The target is a TIR domain-containing protein from Pseudomonas aeruginosa.

Target sequence: MGFIDKADFEEVERKGDAAIKKWINDQLHGTSVTVVLVGATTDKSKWVKYEIEQSIERGNGILTIDISKIADLNGATTACCSLRVPGAPHYLWNKQDGRVNLGKWVEAAAKAAGKS

Starting minibinder sequence: METLLELLIDFVRALRGLGKDASLTLKKADSSTDNYKEYEILDGDEPVAYLSPNDDGEYTLHAKIPDVYTKTKKRKGVHIVAPFDKSDLESLE

Folding the sequences together gives this model.
């Protein structure tokens, strides 16, 4: 038997999607803004999509940040995936100086959602 | 080379007002009550983020930063969602 215990496997099957969804909603509880970091493959994660949907439903401010230009030794850029949230701002971490502006972006998202 | 962890450090620093450095460490989660978590990221002894495996063999980073301080606004909790490549974990080990 490899790295997964049979008992652990059976526990995961019984918890299923409902348990994962509950855990995600528990993590969202008490938050007012959701920041989605978008790289080349973010649009392929179903749980990222679910978290976005639940963030919208609870009225959180939402923003996306393109992080596809982080950590390339040669300075090369890659394509960011096309994931966007309608009505939410989209920022470029490197070109828009995210280290300086993150707080402002979060405040703007909260204000847009009526939570400032 | 920047990594997603360095970005998370910047997020924690900017949002929690910790000044120059957040001291983040990686710890393997030891509880089976949340099979969704595989690793925890701690600021000192406080968990601030989790890494969870997803269906496509990648990880998803989930962060909840409970106290956001700005000069003019109090913000409760910021949820951060990101895909996370397993190769980024090697920079923590």
């Amino acid at each position: 038997m490899g790295f997964i215990d049979k008992a652990d496997f059976e526990e995961v099957e019984r918890k299923g999607d409902a348990a994962i969804k509950k855990w995600i909603n528990d993590q969202l509880h008490g938050t007012s803004v959701t920041v989605v970091l978008v790289g080349a493959t973010t649009d392929k994660s179903k749980w990222v999509k679910y978290e976005i949907e639940q963030s919208i439903e609870r009225g959180n401010g939402i923003l996306t940040i393109d992080i596809s230009k982080i950590a390339d030794l040669n300075g090369a850029t890659t394509a960011c995936c096309s994931l966007r949230v309608p009505g939410a701002p989209h920022y470029l971490w490197n070109k828009q100086d995210g280290r300086v502006n993150l707080g402002k972006w979060v405040e703007a998202a909260a204000k847009a959602a009526g939570k400032s | 080379m920047e990594t997603l962890l360095e970005l998370l450090i910047d997020f924690v620093r900017a949002l929690r007002g910790l000044g120059k450095d957040a001291s983040l460490t990686l710890k393997k989660a030891d509880s089976s009550t949340d099979n969704y978590k595989e690793y925890e990221i701690l600021d000192g002894d406080e968990p601030v983020a989790y890494l969870s495996p997803n269906d496509d063999g990648e990880y998803t980073l989930h962060a909840k930063i409970p106290d956001v301080y700005t000069k003019t606004k109090k913000r409760k909790g910021v949820h951060i969602v990101a895909p996370f490549d397993k190769s980024d974990l090697e920079s923590l080990e």

All structures are computed rather than measured, as is every verdict on whether a swap strengthens, weakens or maintains binding.

## Mutant 1: H79K

Problem: What does H79K, in the binder's seventh strand, do to the starting design?

Solution: Predicted binding is about unchanged, and the starting design remains the running best. Binder His79 pairs its backbone with target Val33 and Val35 and hydrogen-bonds to target Glu51. The mutant cannot be placed reliably, so whether lysine preserves these contacts is uncertain.

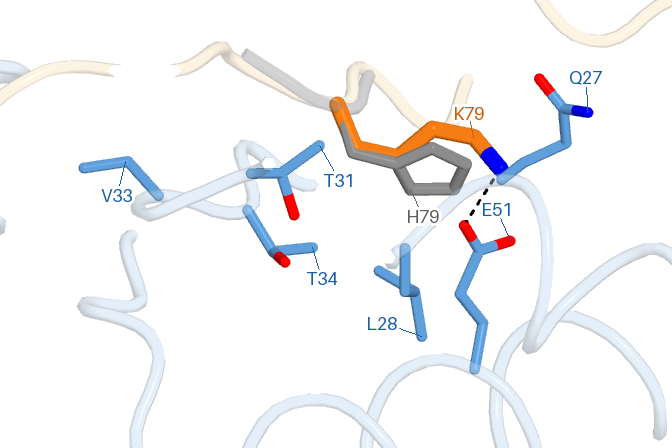
H79K beside target Leu28, Val33 and Glu51, with the old side chain gray, the new one orange and target residues blue. The close-ups each come from a single predicted structure, whose polar contacts are dashed; the text follows the consensus of the predictions, so the two can differ.

## Mutant 2: D34E+R75E

Problem: How does the binder respond to D34E+R75E, in a loop and the sixth strand?

Solution: The pair is predicted to be tolerated, but is not kept. Binder position 34 loses a faint contact with target Trp23. Binder Arg75 rests against target Glu107, whereas Glu75 only grazes that area, suggesting that neither original contact is essential.

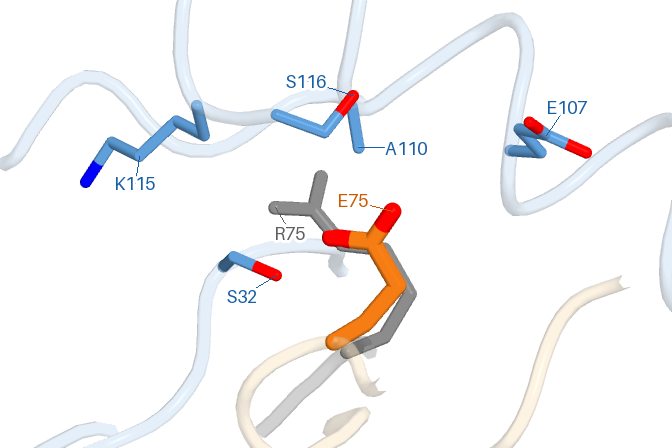
R75E with target Ser32, Glu107 and Lys115.

## Mutant 3: E2D

Problem: Does E2D, which shortens an acidic side chain near the binder's amino terminus, matter?

Solution: The swap is predicted to be harmless, and the running best stands. Binder Glu2 forms a salt bridge with target Arg99 that Asp2 does not, and binder Met1 also leaves target Ala71. These terminal contacts appear to contribute little.

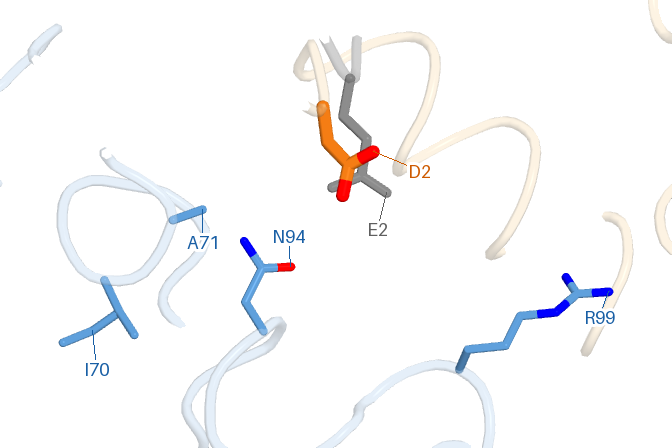
E2D with target Ile70, Ala71 and Arg99.

## Mutant 4: D56E

Problem: What comes of lengthening an acidic side chain in a binder loop with D56E?

Solution: Predicted binding is essentially unchanged, so the swap is left behind. Binder Asp56 has no lasting partner here, while Glu56 reaches target Trp47, and binder His62 gains target Gln27. Added contact does not necessarily bring an advantage.

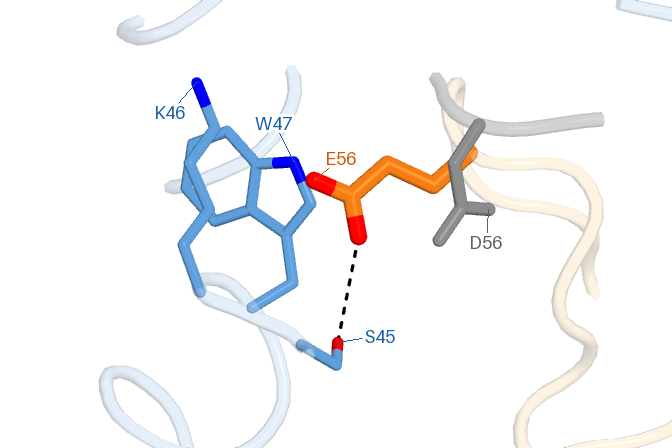
D56E near target Ser45, Lys46 and Trp47, with the old binder overlaid on the new pose.

## Mutant 5: N35H

Problem: What is the effect of N35H, which puts a ring in place of an amide in a binder loop?

Solution: It is predicted to be neutral and is not adopted. Neither Asn35 nor His35 of the binder engages the target consistently, which probably explains the indifference. A new contact between binder Glu58 and target Thr41 makes no evident difference.

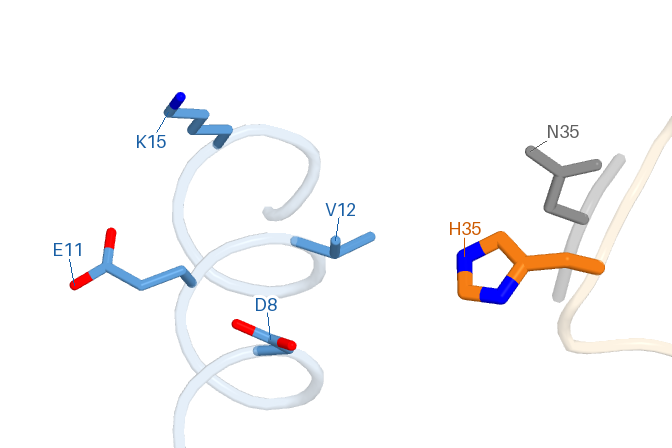
N35H with target Asp8, Glu11, Val12 and Lys15.

## Mutant 6: N54L

Problem: How does N54L, a polar-to-hydrophobic swap in the binder's third strand, fare?

Solution: The mutant is predicted to bind far more tightly and becomes the running best. Binder Asn54 only skims target Ser45, but Leu54 settles against Ile20 on a target helix. Covering this nonpolar surface plausibly helps, though the gain may be spread more widely. Binder Ala14 and Leu15 gain target Leu102 and Val106, respectively, while target Trp23 exchanges binder Tyr36, Lys37 and Tyr50 for Ser52.

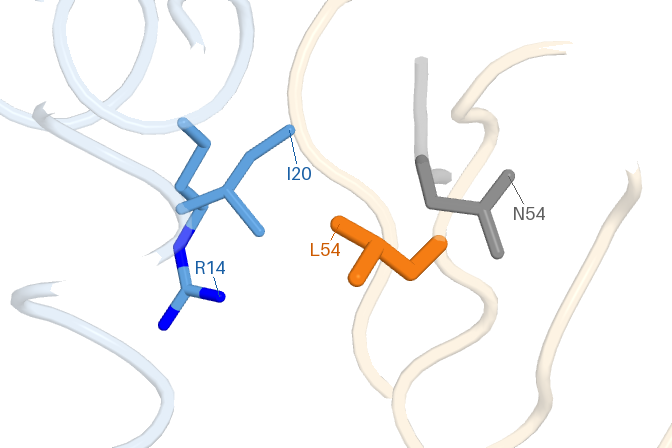
N54L near target Arg14 and Ile20, with the old binder overlaid on the new pose.

## Mutant 7: L7K

Problem: What happens when L7K places a positive charge in the binder's first helix?

Solution: This is predicted to be severely damaging, so leucine stays. Binder Leu7 nestles among target Ile67, Ile70 and Trp93. Of these, Lys7 retains only Ile70, adding a hydrogen bond to its backbone. The binder shifts, and its Leu15 loses target Val106. A charged tip seems a poor match for this hydrophobic patch.

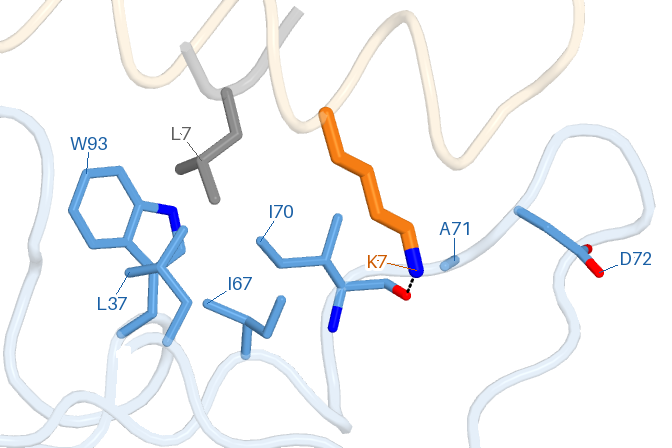
L7K with target Ile67, Ile70 and Trp93.

## Mutant 8: F11H+K76R

Problem: What does F11H+K76R, in the binder's first helix and a loop, do?

Solution: Predicted binding is reduced, and neither swap is kept. Binder His11 retains the contacts of Phe11 with target Leu37, Trp93 and Leu102, but loses Ile65. Binder Arg76 meets target Ser32 more loosely than Lys76 does. A polar ring in nonpolar surroundings may be costly, but the effects of the two swaps cannot be separated.

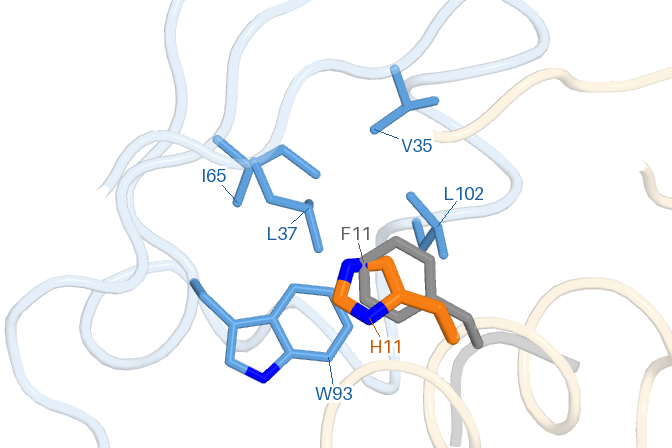
F11H with target Leu37, Ile65, Trp93 and Leu102.

## Mutant 9: E58M+R75P

Problem: How does the complex respond to E58M+R75P, in a binder loop and the sixth strand?

Solution: The pair is predicted to destabilize the complex greatly and is dropped. Binder Met58 lacks the light contact of Glu58 with target Lys44. In the running best, binder Arg75 touches target Ser116 and forms a salt bridge with Glu107; Pro75 does neither, and the binder moves. Since mutant 2 tolerates losing this arginine, strand distortion by proline is a likelier cause, although Met58 may contribute.

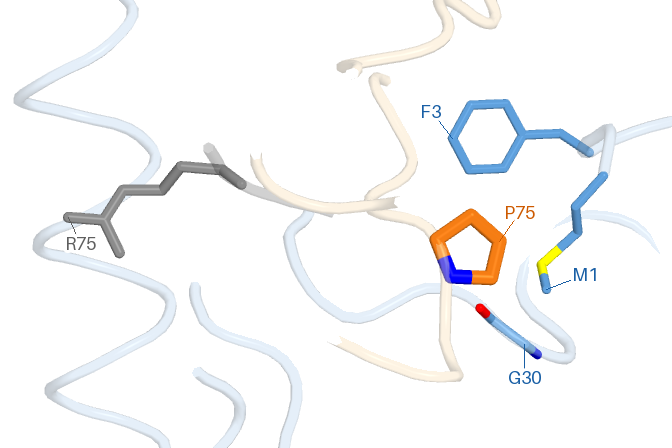
R75P near target Met1, Phe3 and Gly30, with the old binder overlaid on the new pose.

## Mutant 10: L7Y

Problem: What follows when L7Y brings an aromatic ring into the binder's first helix?

Solution: The mutant is predicted to bind more weakly and is set aside. Binder Tyr7 keeps target Ile70 and Trp93 but loses Ile67. As the binder repositions, its Ala14 and Leu15 part from target Leu102 and Val106. Together with L7K, this suggests that the site prefers both the shape and the nonpolar character of leucine.

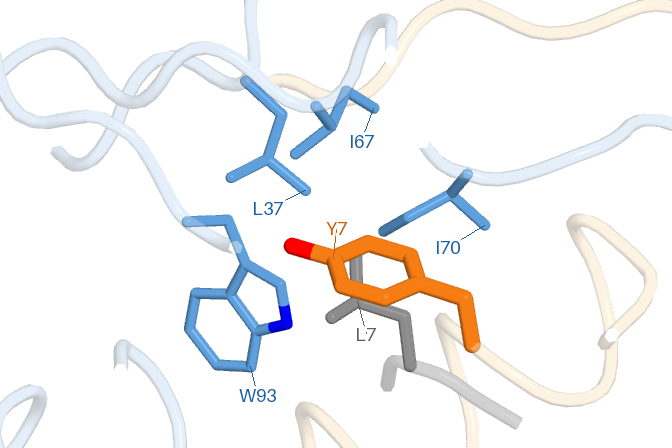
L7Y with target Leu37, Ile67, Ile70 and Trp93.

## Mutant 11: R75N+H79R

Problem: What is the result of R75N+H79R, in the binder's sixth and seventh strands?

Solution: Predicted binding is improved, and both swaps join N54L in the running best. Binder Asn75 gives up the arginine's contacts with target Glu107 and Ser116. Binder Arg79 preserves backbone pairing with target Val33 and Val35, gains Gln27 and Thr34, and turns the hydrogen bond to Glu51 into a salt bridge. Binder Thr60 and His62 also gain target Val48 and Trp47. The new charge pair is a plausible explanation, but neither swap is tested alone.

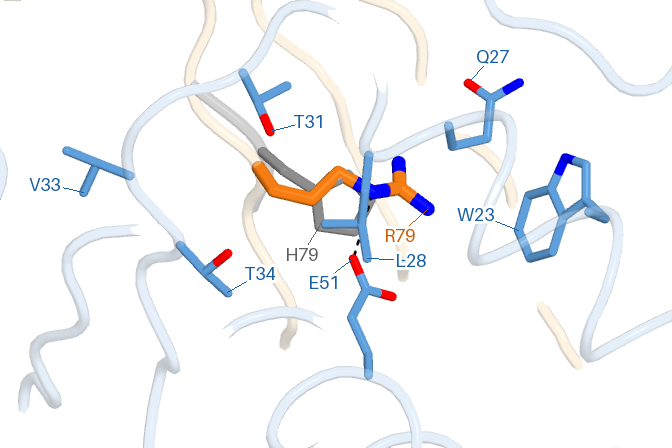
H79R with target Gln27, Leu28, Thr34 and Glu51.

## Mutant 12: S31L+T33M

Problem: Does S31L+T33M, which makes a binder loop more hydrophobic, change anything?

Solution: It is predicted to be very harmful and is not retained. Neither position holds on to the target before or after. Elsewhere, binder Glu58, Thr60 and His62 lose target Lys44, Val48 and Trp47, respectively. The effect may be indirect, as contacts at the swapped sites do not explain it.

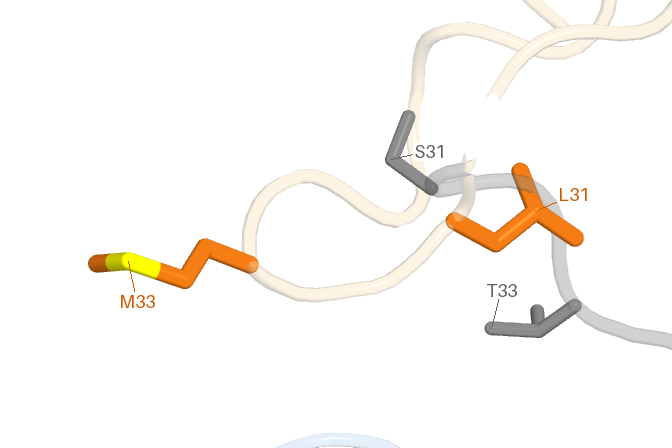
S31L+T33M with the old binder overlaid on the new pose and no target residue near enough to draw.

## Mutant 13: L15N+E38A

Problem: How does L15N+E38A, in the binder's first helix and second strand, turn out?

Solution: Predicted binding is sharply reduced, leaving the running best in place. Binder Leu15 lies against target Leu102 and Val106, and Asn15 loses both. The binder shifts, taking its Leu7 away from target Ile67 and Ile70. Binder position 38 has no persistent target contact either way, so losing the hydrophobic leucine is the likelier cause, though it is not isolated.

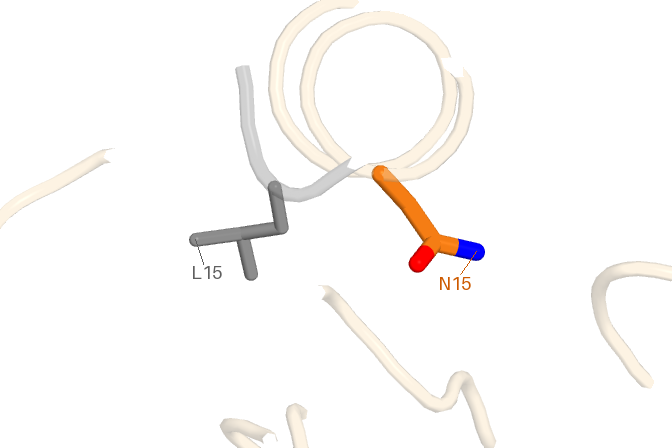
L15N with the old binder overlaid on the new pose and no target residue within drawing range.

## Mutant 14: F11A

Problem: What happens when F11A trims a ring in the binder's first helix to a methyl group?

Solution: The swap is predicted to be advantageous and enters the running best. Binder Phe11 contacts target Val35, Leu37, Trp93 and Leu102, while Ala11 merely brushes Leu102. Binder Tyr36 replaces Leu54 against target Ile20, and binder Lys76 gains target Thr31. The local losses do not explain the improvement; perhaps a small side chain lets the rest of the interface sit better than either phenylalanine or histidine allows.

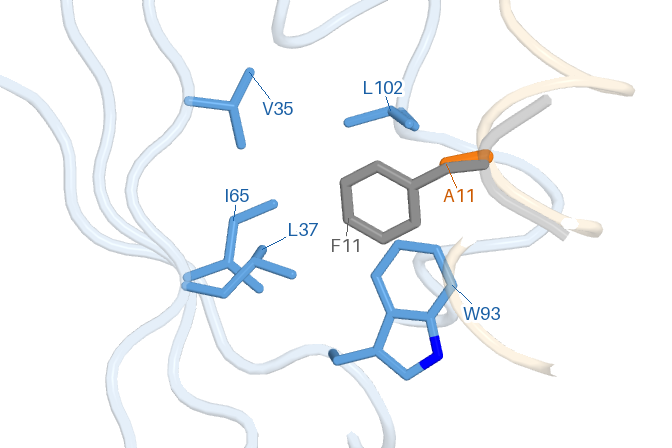
F11A with target Val35, Leu37, Trp93 and Leu102.

## Mutant 15: G77R

Problem: What does adding a long side chain with G77R, in the binder's seventh strand, do?

Solution: Weaker binding is predicted, so glycine remains. Binder Gly77 makes backbone hydrogen bonds with target Gly30 and Ser32. Arg77 leans on target Gly30 and Thr31 but keeps only the bond to Ser32, and binder Lys64 loses its bond to the backbone of target His29. Glycine may let the two backbones approach more closely.

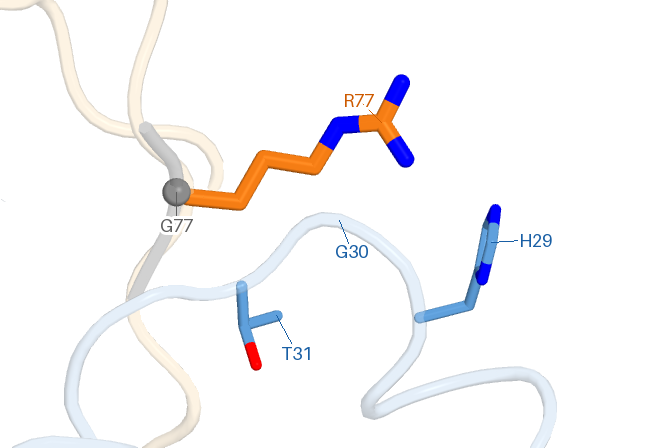
G77R with target His29, Gly30 and Thr31.

## Mutant 16: L4E+T60M

Problem: How does L4E+T60M, in the binder's first helix and fourth strand, affect the complex?

Solution: It is predicted to destabilize the complex strongly, and both swaps are discarded. Binder Leu4 lightly meets target Leu37 and Ile67, whereas Glu4 presses against Ile67. Binder position 60 trades target Val48 for Trp23 and Trp47. The pose changes, and binder Tyr36 loses target Ile20 and Trp23. Either charge beside a nonpolar patch or crowding by methionine could be responsible.

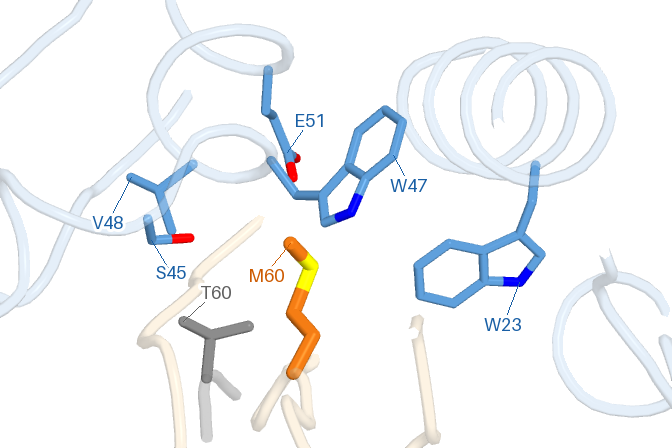
T60M with target Trp23, Trp47 and Val48.

## Mutant 17: D56V

Problem: What is the effect of removing a charge from a binder loop with D56V?

Solution: The swap is predicted to be tolerated, without displacing the running best. Binder Asp56 now touches target Trp47 and forms a salt bridge with Lys46. Val56 instead meets target Ile20, while binder Glu58 gains hydrogen bonds to target Ser45 and the Lys46 backbone. These exchanges may roughly cancel.

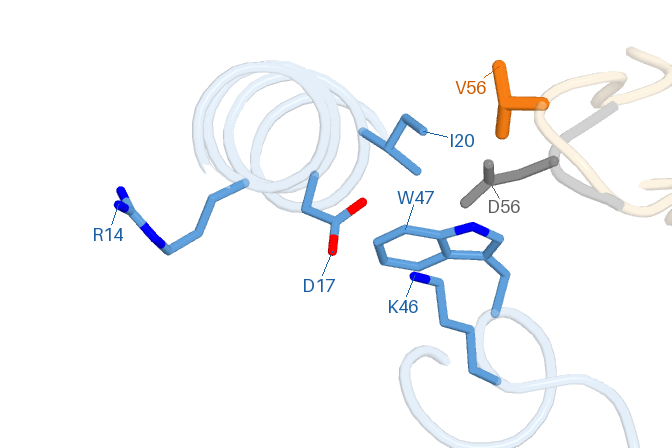
D56V with target Ile20, Lys46 and Trp47.

## Mutant 18: M1K+I80N

Problem: How does M1K+I80N, at the binder's amino terminus and in its seventh strand, fare?

Solution: The mutant is predicted to bind far more weakly and is not kept. Binder position 1 moves from target Ile70 to Ala71, while Asn80, like Ile80, adjoins target Leu37. The binder shifts, separating its Thr60 from target Val48 and its His62 from target Trp47 and Glu51. A polar amide against leucine is a plausible cause, but M1K may share the responsibility.

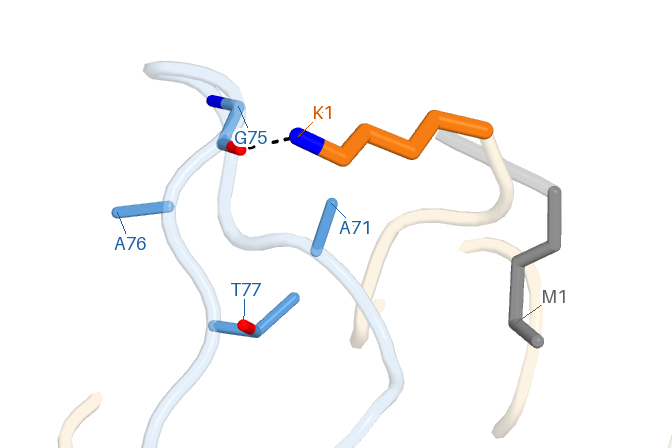
M1K near target Ala71, Gly75 and Ala76, with the old binder overlaid on the new pose.

## The overall best

The best design is mutant 14, carrying F11A+N54L+R75N+H79R. It is predicted to bind far more tightly than the starting design, and its interface is modelled with confidence.

Final sequence: METLLELLIDAVRALRGLGKDASLTLKKADSSTDNYKEYEILDGDEPVAYLSPLDDGEYTLHAKIPDVYTKTKKNKGVRIVAPFDKSDLESLE

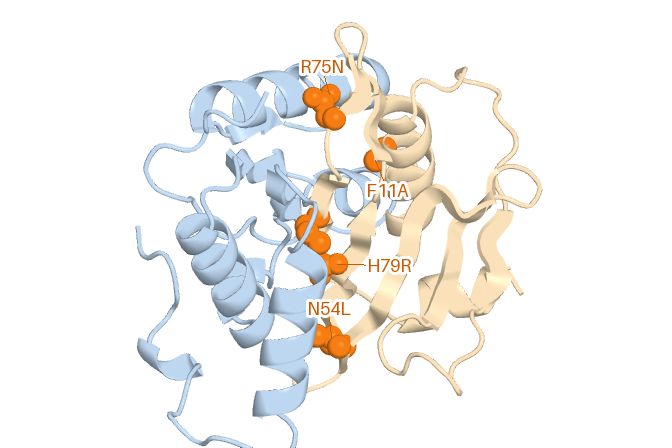
The whole final complex, with the target pale blue, the binder pale orange and side chains that differ from the start as orange spheres.

## What this target wants

The predictions favor a binder strand whose positions 77, 79 and 81 pair with the target backbone between Gly30 and Leu37. They prefer glycine at binder position 77, and the best design keeps positions 80 to 83 nonpolar beside target Leu37. Binder Arg79, favored together with Asn75, complements target Glu51, which also hydrogen-bonds to binder His62.

Around this strand, the predictions favor well-fitted hydrophobic side chains. Binder Leu7 covers target Ile67, Ile70 and Trp93, and binder Leu15 covers target Leu102 and Val106, with a small alanine at binder position 11. Binder Leu54, the largest predicted gain, lies against target Ile20 at first and Trp47 in the final design.

In the binder, the predictions argue against lysine or tyrosine at 7 and arginine at 77. Less certainly, because the swaps come in pairs, they discourage polar residues at 11, 15 and 80, proline at 75, Glu4 with Met60, and a hydrophobic loop at 31 and 33. Salt bridges from binder positions 2, 56 and 75 appear dispensable.